# Fitting a nanobody to an anti-sigma factor antagonist

The surface covered by the starting nanobody is a largely helical patch on its target, a bacterial anti-sigma factor antagonist. Nonpolar side chains lie there alongside polar and charged ones, with a glycine in a short turn between helices.

Target sequence: MELRTTLNDTEMTIALSGELNTLTSPKLAAEIAAHIERINSLIMDFKECDYVSSAGIRVLLSTFKTLKKKQGNMQLINIGENFKEVLDATGLDAVFGLI

Starting nanobody: QVQLVESGGGLVQPGGSLRLSCAASGFTFSKYHMNWVRQPPGKGLEWVSGIDRIGFLSTYADSVEGRFTIIRDNDKKMVYLQMTSLKTEDTAVYYCAKDEGGGMGSFLGEPGSISEGQGTQVTVSS

Co-folded model of the target and the binder:
Amino acid sequence: MELRTTLNDTEMTIALSGELNTLTSPKLAAEIAAHIERINSLIMDFKECDYVSSAGIRVLLSTFKTLKKKQGNMQLINIGENFKEVLDATGLDAVFGLI
Amino acid sequence: QVQLVESGGGLVQPGGSLRLSCAASGFTFSKYHMNWVRQPPGKGLEWVSGIDRIGFLSTYADSVEGRFTIIRDNDKKMVYLQMTSLKTEDTAVYYCAKDEGGGMGSFLGEPGSISEGQGTQVTVSS
């Protein structure tokens, strides 16, 4: 899994390429942790990442909570059909503000 | 009418284990996130754990993570809370709750609407 991080002032964008699973989720968590205290907006780009496991969603949810506590925000963009199906089935799309 | 009936509480020594049960009826159980909340003696409500509507993801308060496990069974319309390594601080009345508000509360550590159940008492004491 590849991460591409762009930082503009307090807004960070992370573009994911590959699968976000149990083996790759720690890499994402570490990248977020390195910047989380300096940002108030995170954009997660899933254009090249359509597989997201529960371990991956746990990282996203933990990050969402952290940003919300400091009155920041998190956006998930370019969500593919497989990831959207998981979000719909679990009802977690509402948690992330996608509906 | 929505009914949530908690059971399985009791008196246990520190380090012990209990499994709480919640029987649900009167609503389409599989369409809702479910939570456990608790009320310690003389204190307000405290969110404990939540689980999404299909059991894909569960979440926990920091104070119970690693010790408690939330489980749901949509066929039986049941929610469980498996508690291990219990501490005196876990003494409380425990309630299960249907998430009424758009999915935000259960996964963000905020209690949703409290259920109309009477709860089940857990007492951890030597």
């Amino acid at each position: 899994m590849e991460l591409r991080t762009t930082l503009n002032d307090t807004e960070m964008t992370i573009a994911l390429s590959g699968e976000l699973n149990t083996l790759t989720s720690p890499k994402l968590a570490a990248e977020i942790a390195a910047h989380i205290e300096r940002i108030n907006s995170l954009i997660m780009d899933f254009k090249e990442c359509d597989y997201v496991s529960s371990a991956g969603i746990r990282v996203l949810l933990s990050t969402f909570k952290t940003l919300k506590k400091k009155q920041g925000n998190m956006q998930l963009i370019n969500i593919g059909e497989n990831f959207k199906e998981v979000l719909d089935a679990t009802g977690l799309d509402a948690v992330f503000g996608l509906i | 009418q929505v009914q949530l009936v908690e059971s399985g509480g009791g008196l246990v020594q520190p380090g012990g284990s209990l499994r709480l049960s919640c029987a649900a009826s009167g609503f389409t159980f599989s369409k809702y996130h479910m939570n456990w909340v608790r009320q310690p003696p003389g204190k307000g409500l405290e969110w404990v754990s939540g689980i999404d509507r299909i059991g894909f993801l569960s979440t926990y308060a920091d104070s119970v993570e690693g010790r408690f496990t939330i489980i749901r069974d949509n066929d039986k319309k049941m929610v469980y809370l498996q508690m291990t390594s219990l501490k005196t601080e876990d003494t409380a009345v425990y309630y299960c709750a249907k998430d009424e508000g758009g999915g935000m509360g259960s996964f963000l550590g905020e209690p949703g609407s409290i259920s109309e159940g009477q709860g089940t008492q857990v007492t951890v004491s030597s």

All structures and binding outcomes here come from computation, not measurement. Numbering runs sequentially along each chain, without an antibody numbering scheme. Every substitution is in the binder, and target residues are labelled as such. Each mutant is made from the best design so far and compared with it.

## 1. R53H, F56H and M104L

R53 hydrogen-bonds to the backbone of target D88 and A89. F56 rests against target S53, S54, I57, V86 and T90, and M104 against target F64 and V95. How do two histidines and a leucine fare?

Prediction: The mutant ranks far lower and is discarded. It cannot be placed reliably on the target. Polar histidine may be a poor replacement for F56, though the other substitutions could contribute.

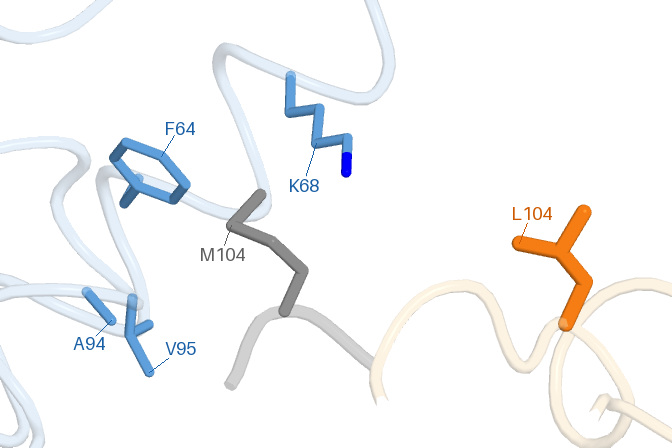
M104L on the earlier pose near target F64, K68, A94 and V95, with the old side chain gray, the new one orange and target residues blue. Only one of the repeated predictions is pictured each time, with dashes for its possible hydrogen bonds; the description keeps to bonds found in a majority of the models.

## 2. D52N and R53Y

D52 lies against target T90, while R53 supplements its hydrogen bonds by touching target T90 and G91. What follows from making both neutral?

Prediction: Computed binding goes down sharply, and neither substitution is kept. No dependable complex emerges. Losing the aspartate's charge or crowding the turn with a rigid ring could be responsible.

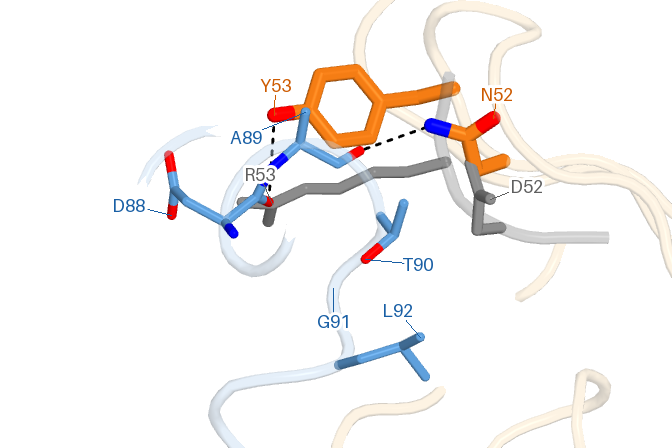
D52N and R53Y beside target D88 through L92.

## 3. D52N and G102I

D52 contacts target T90, and G102 only grazes target A94 and V95. What happens when asparagine is paired with a branched side chain at 102?

Prediction: The pair is predicted to be very damaging and is dropped. The binder's placement is uncertain, so contacts cannot show which substitution matters.

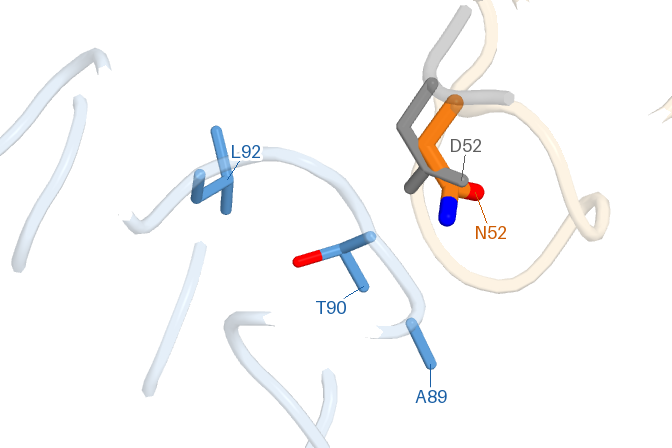
D52N near target A89, T90 and L92.

## 4. G102I and L108E

G102 skims target A94 and V95, and L108 leans on target F64. How does isoleucine at 102 fare alongside an acid at 108?

Prediction: Both are predicted to be tolerated, with about the same rank, and the starting design stays. I102 brushes target K68, A94 and V95, while E108 makes no lasting contact. Since G102I is accepted here, D52N becomes the likelier cause of the drop in mutant 3.

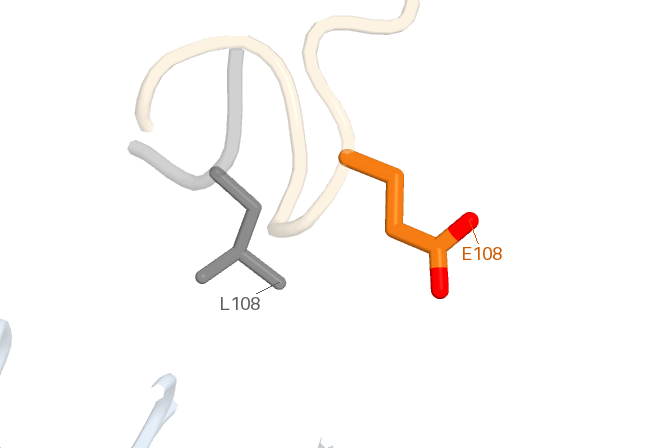
L108E, with the old binder laid onto the new pose and no target residue close enough to draw.

## 5. D52R, L57N and G102S

D52 meets target T90, L57 sits against target R58, L61 and L92, and G102 lightly touches target A94 and V95. What do a charge reversal and two polar side chains do?

Prediction: This mutant is predicted to bind far more weakly and is set aside. Its binding geometry is unresolved. Plausibly, arginine cannot stand in for the small acid, or asparagine suits the target's leucines poorly.

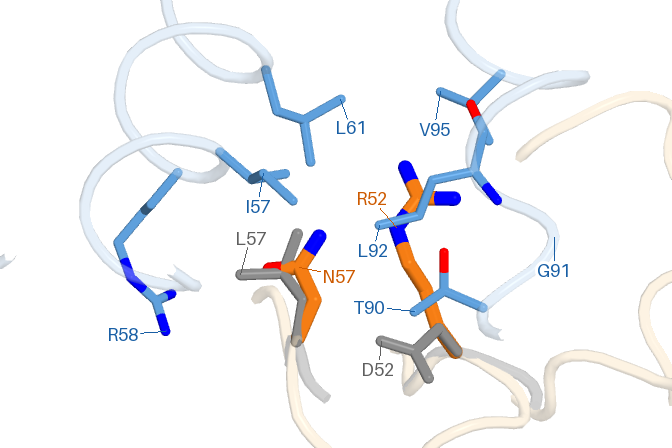
D52R and L57N on the earlier pose, near target R58, L61, T90 and L92.

## 6. H33F

H33 touches target G91 and hydrogen-bonds to its backbone. What is the effect of a ring that cannot make that bond?

Prediction: The mutant is predicted to bind more tightly and becomes the best design so far. F33 nestles against target T90, G91, L92 and V95, and binder R53 gains a backbone-to-backbone hydrogen bond with target T90. Broader nonpolar packing apparently outweighs the lost bond.

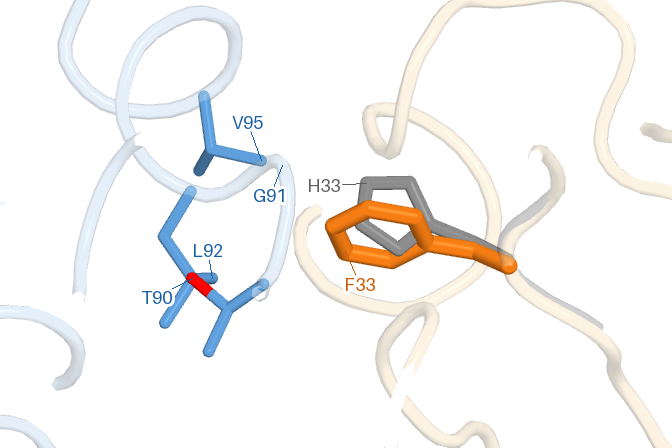
H33F with target T90, G91, L92 and V95.

## 7. F56A and G102D

F56 covers target S53, S54, I57, V86 and T90, whereas G102 just reaches target G91, A94 and V95. What comes of trimming the ring to a methyl group and adding an acid?

Prediction: Computed binding falls steeply, so the pair is rejected. No reliable arrangement is found. Alanine probably leaves the ring's space unfilled, although aspartate near nonpolar residues may also cost something.

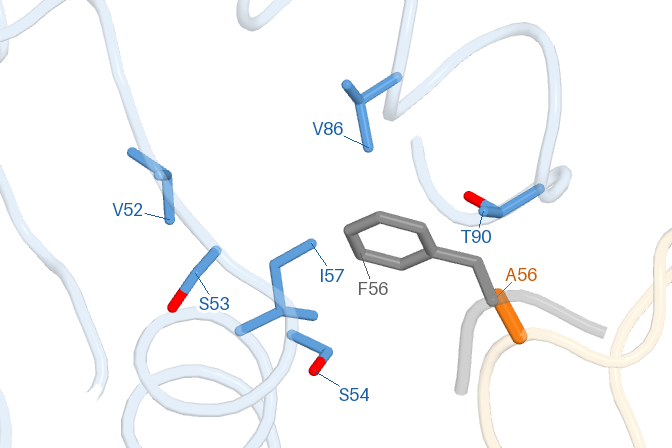
F56A among target S53, S54, I57, V86 and T90.

## 8. D52Y and I54S

D52 and I54 both contact target T90, and I54 also meets target A89. How does enlarging one and shrinking the other affect the design?

Prediction: It ranks far lower, and both substitutions are dropped. The modelled complex is too uncertain to read. Tyrosine may crowd position 52, and serine offers little of isoleucine's nonpolar surface.

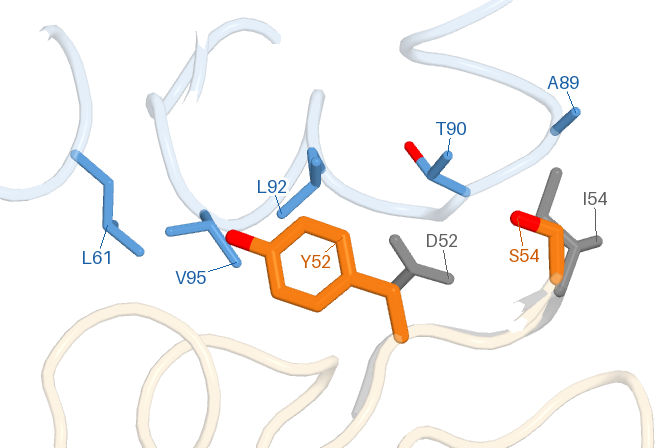
D52Y and I54S on the earlier pose, near target A89, T90 and L92.

## 9. F56R

The F56 ring lies across a patch that includes target I57, V86 and T90. What if a long, charged side chain takes its place?

Prediction: F56R alone is predicted to be severely damaging and is not kept. The binder finds no convincing placement. A likely reason is the cost of drawing a charge out of water onto a largely nonpolar patch.

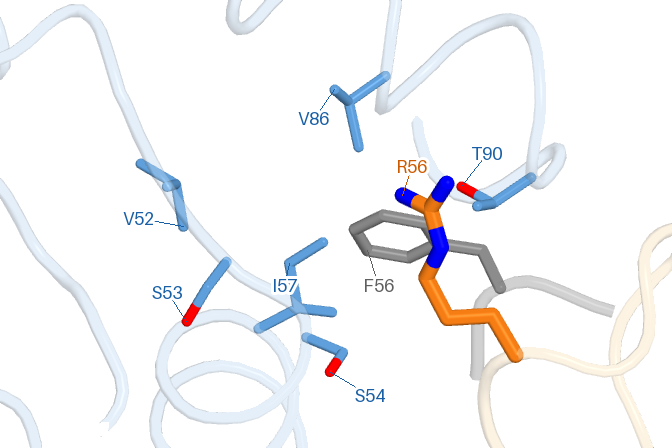
F56R among target S53, S54, I57, V86 and T90.

## 10. F33P, S58T and G112P

F33 contacts target T90, G91, L92 and V95. The backbone of S58 hydrogen-bonds to target R58, and G112 has no consistent target partner. What do two prolines and a threonine bring?

Prediction: Computed binding goes down, and the H33F design stays. T58 keeps the hydrogen bond, but P33 loses steady contact. Binder R53 also loses its bond to target T90 and its contact with target G91, and binder I54 parts from target T90. Removing the ring seems to loosen the grip around the turn.

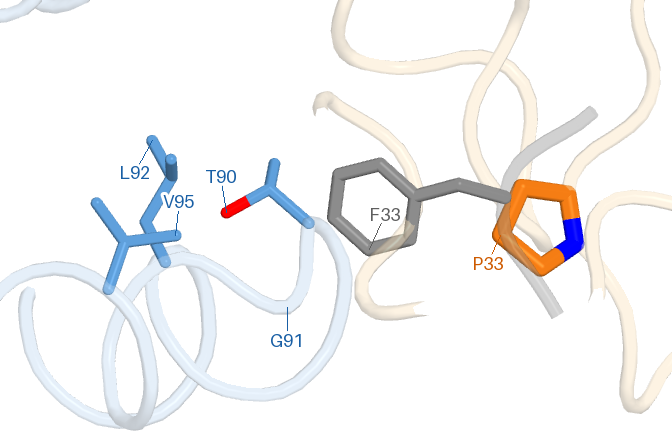
F33P with target T90, G91, L92 and V95.

## 11. L57I and M104G

In the best design so far, L57 rests on target R58, and M104 only brushes target K68 and V95. What results from moving a branch point and removing a side chain?

Prediction: The pair is predicted to be advantageous and is carried forward. Binder I57 reaches target S54, I57 and R58, while G104 grazes target V95. The binder's L108 backbone gains a hydrogen bond to target K65, although binder F107 leaves target L61 and V95. Isoleucine may fit the helix better, but either substitution could explain the gain.

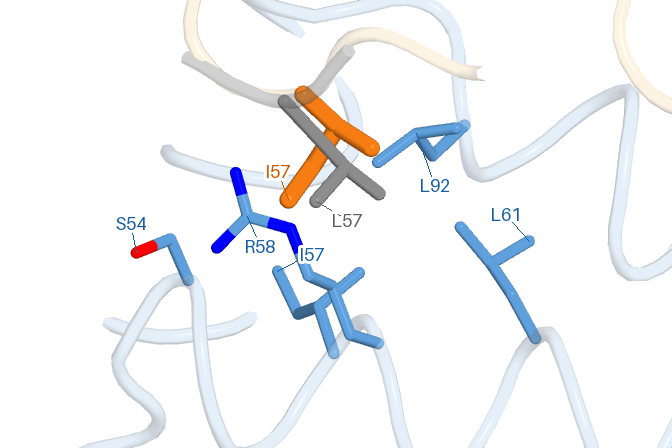
L57I beside target S54, I57, R58, L61 and L92.

## 12. G104Y and L108V

G104 hardly reaches target V95. L108 contacts target F64 and V95, and its backbone bonds to target K65. What if 104 grows while 108 shortens?

Prediction: The mutant is predicted to bind more weakly and is discarded. Y104 lies against target K68 and binder F107 regains target L61 and V95, but V108 merely skims target K65. The added contacts apparently do not make up for leucine's in this arrangement, or tyrosine itself is unfavorable.

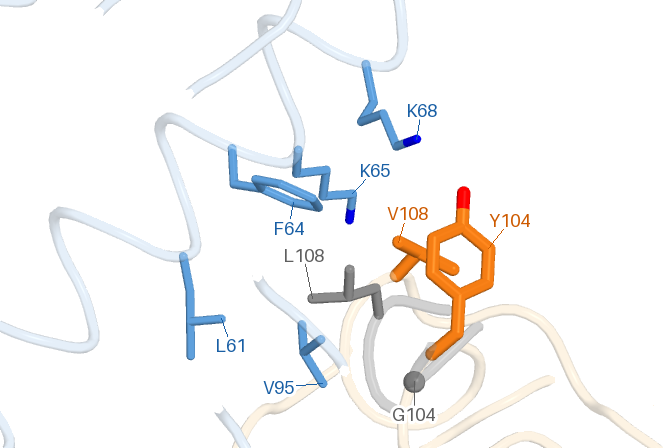
G104Y and L108V near target L61, F64, K65, K68 and V95.

## 13. I57W, G103L and G104W

Binder I57 fits against target S54, I57 and R58. G103 faintly touches target A94 and V95, and G104 target V95. How does added bulk at all three positions fare?

Prediction: The design ranks much lower, and nothing is retained. No trustworthy complex is obtained. Tryptophan may be too large at 57, or the glycine-rich loop may lose flexibility it needs.

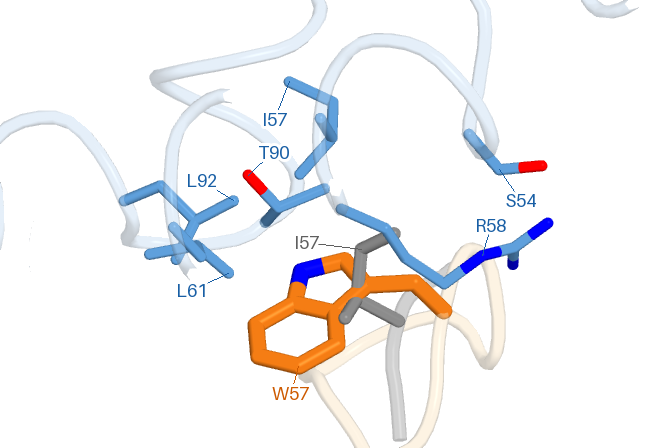
I57W near target S54, I57, R58, L61 and L92.

## 14. R53L, S58T and G112V

R53 lies against target T90 and G91 and hydrogen-bonds to the backbones of target D88 and T90. S58 now only grazes target R58, and G112 makes no regular contact. What do these three branched side chains do?

Prediction: Computed binding goes up, and all three are carried forward. L53 keeps the packing and the backbone bond to target T90, suggesting that arginine's bond to target D88 is dispensable. T58 and V112 make no steady contact. Binder F107 regains target L61, while binder L108 loses its bond to target K65. These contacts do not clearly explain the gain.

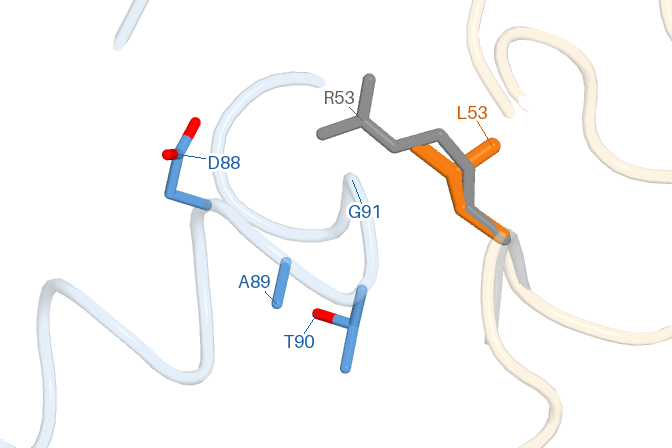
R53L beside target D88, A89, T90 and G91.

## 15. F33P and I57L

F33 touches target G91 and V95, and binder I57 touches target S54, I57, R58 and L92. What happens with proline at 33 and leucine restored at 57?

Prediction: The mutant is predicted to bind much more weakly and is dropped. P33 has no lasting contact, and L57 retains only target R58 and L92. Binder F107 gains a backbone hydrogen bond to target K65 but leaves target L92. Thinner packing at both substituted sites probably contributes.

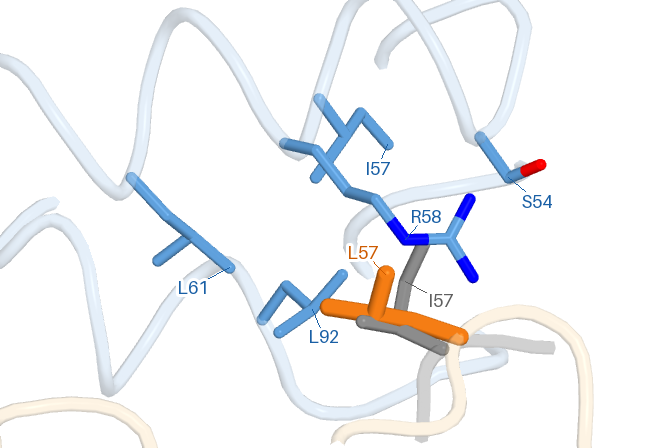
I57L beside target S54, I57, R58, L61 and L92.

## 16. L53T and I54W

L53 covers target T90 and G91, with a backbone bond to the former, and I54 rests on target A89 and T90. How do threonine and tryptophan compare?

Prediction: Together they are predicted to be highly damaging, and neither is kept. The binder's position is left in doubt. Threonine may offer too little packing surface, or tryptophan may not fit beside the turn.

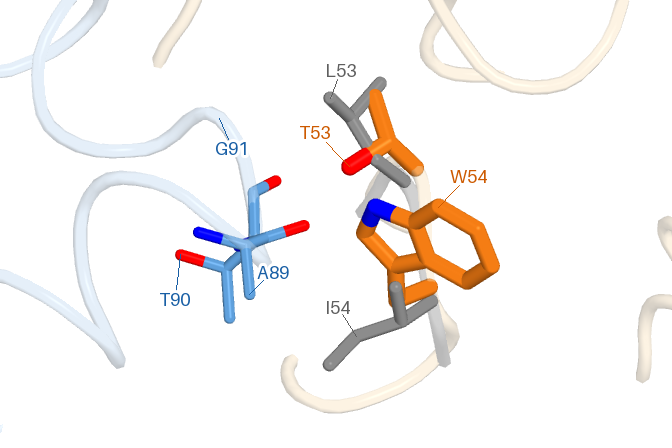
L53T and I54W on the earlier pose, beside target A89, T90 and G91.

## 17. F56Y and I57R

F56 spans target S53, S54, I57, V86 and T90, next to binder I57 on target S54, I57, R58 and L92. What follows from adding a hydroxyl and a positive charge?

Prediction: Computed binding drops a long way, and the mutant is rejected. No credible bound structure results. Arginine might be repelled by target R58, and the hydroxyl might be buried without a partner.

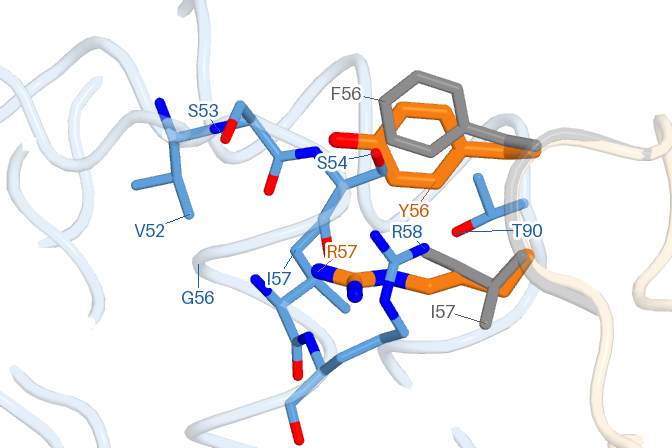
F56Y and I57R on the earlier pose, near target S53, S54, I57, R58 and T90.

## 18. E100D and P111V

Neither E100 nor P111 touches the target consistently. What is the effect of shortening the acid and replacing the proline?

Prediction: The mutant ranks higher, and both substitutions are kept. D100 only brushes target A94, and V111 makes no steady contact. However, the binder's backbone gains hydrogen bonds from G101 to the backbone of target V95, and from G103 to target K68 and the backbone of target A94. One or both substitutions probably reshape the loop.

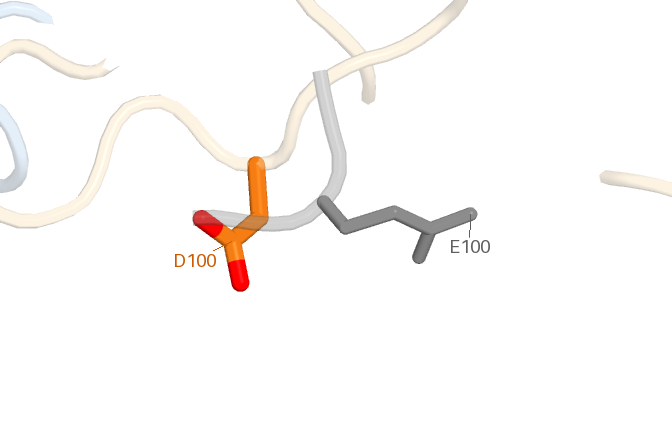
E100D, with the old binder laid onto the new pose and no target residue close enough to draw.

## The resulting design

Mutant 18 is the best overall and ranks far higher than the start. It carries H33F, R53L, L57I, S58T, E100D, M104G, P111V and G112V, and its interface is predicted with confidence.

Final nanobody: QVQLVESGGGLVQPGGSLRLSCAASGFTFSKYFMNWVRQPPGKGLEWVSGIDLIGFITTYADSVEGRFTIIRDNDKKMVYLQMTSLKTEDTAVYYCAKDDGGGGGSFLGEVVSISEGQGTQVTVSS

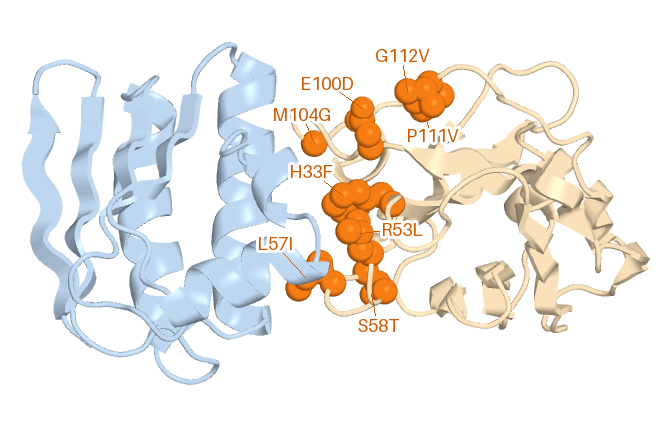
The whole final complex, with the target pale blue, the binder pale orange and side chains that differ from the start as orange spheres.

## What this target wants from a binder

The predictions favor well-fitted nonpolar side chains supported by backbone hydrogen bonds. The clearest evidence, from single substitutions, is for phenylalanine at binder position 33, against target G91, L92 and V95, and at 56, against target S54, I57, V86 and T90.

Combined substitutions suggest keeping binder D52, L53 and I54 around target T90, and isoleucine at 57 against target S54, I57 and R58. In the final model, the backbone of binder T58 also bonds to target R58.

In the binder's long loop, the favored arrangement has G101 and G103 hydrogen-bonding through their backbones, while F107 and L108 together cover target L61, F64, L92 and V95. At the edge, the backbone of binder L108 bonds to target K65, and binder E110 forms a salt bridge with target K68. The need for leucine at 108 may depend on context, since glutamate was tolerated in an early mutant.

The predictions argue against arginine at binder position 56. With less certainty, because these came in combinations, they also disfavor other replacements for F56, any tested replacement for D52, proline at 33, serine or tryptophan at 54, and polar, charged or very bulky side chains at 57.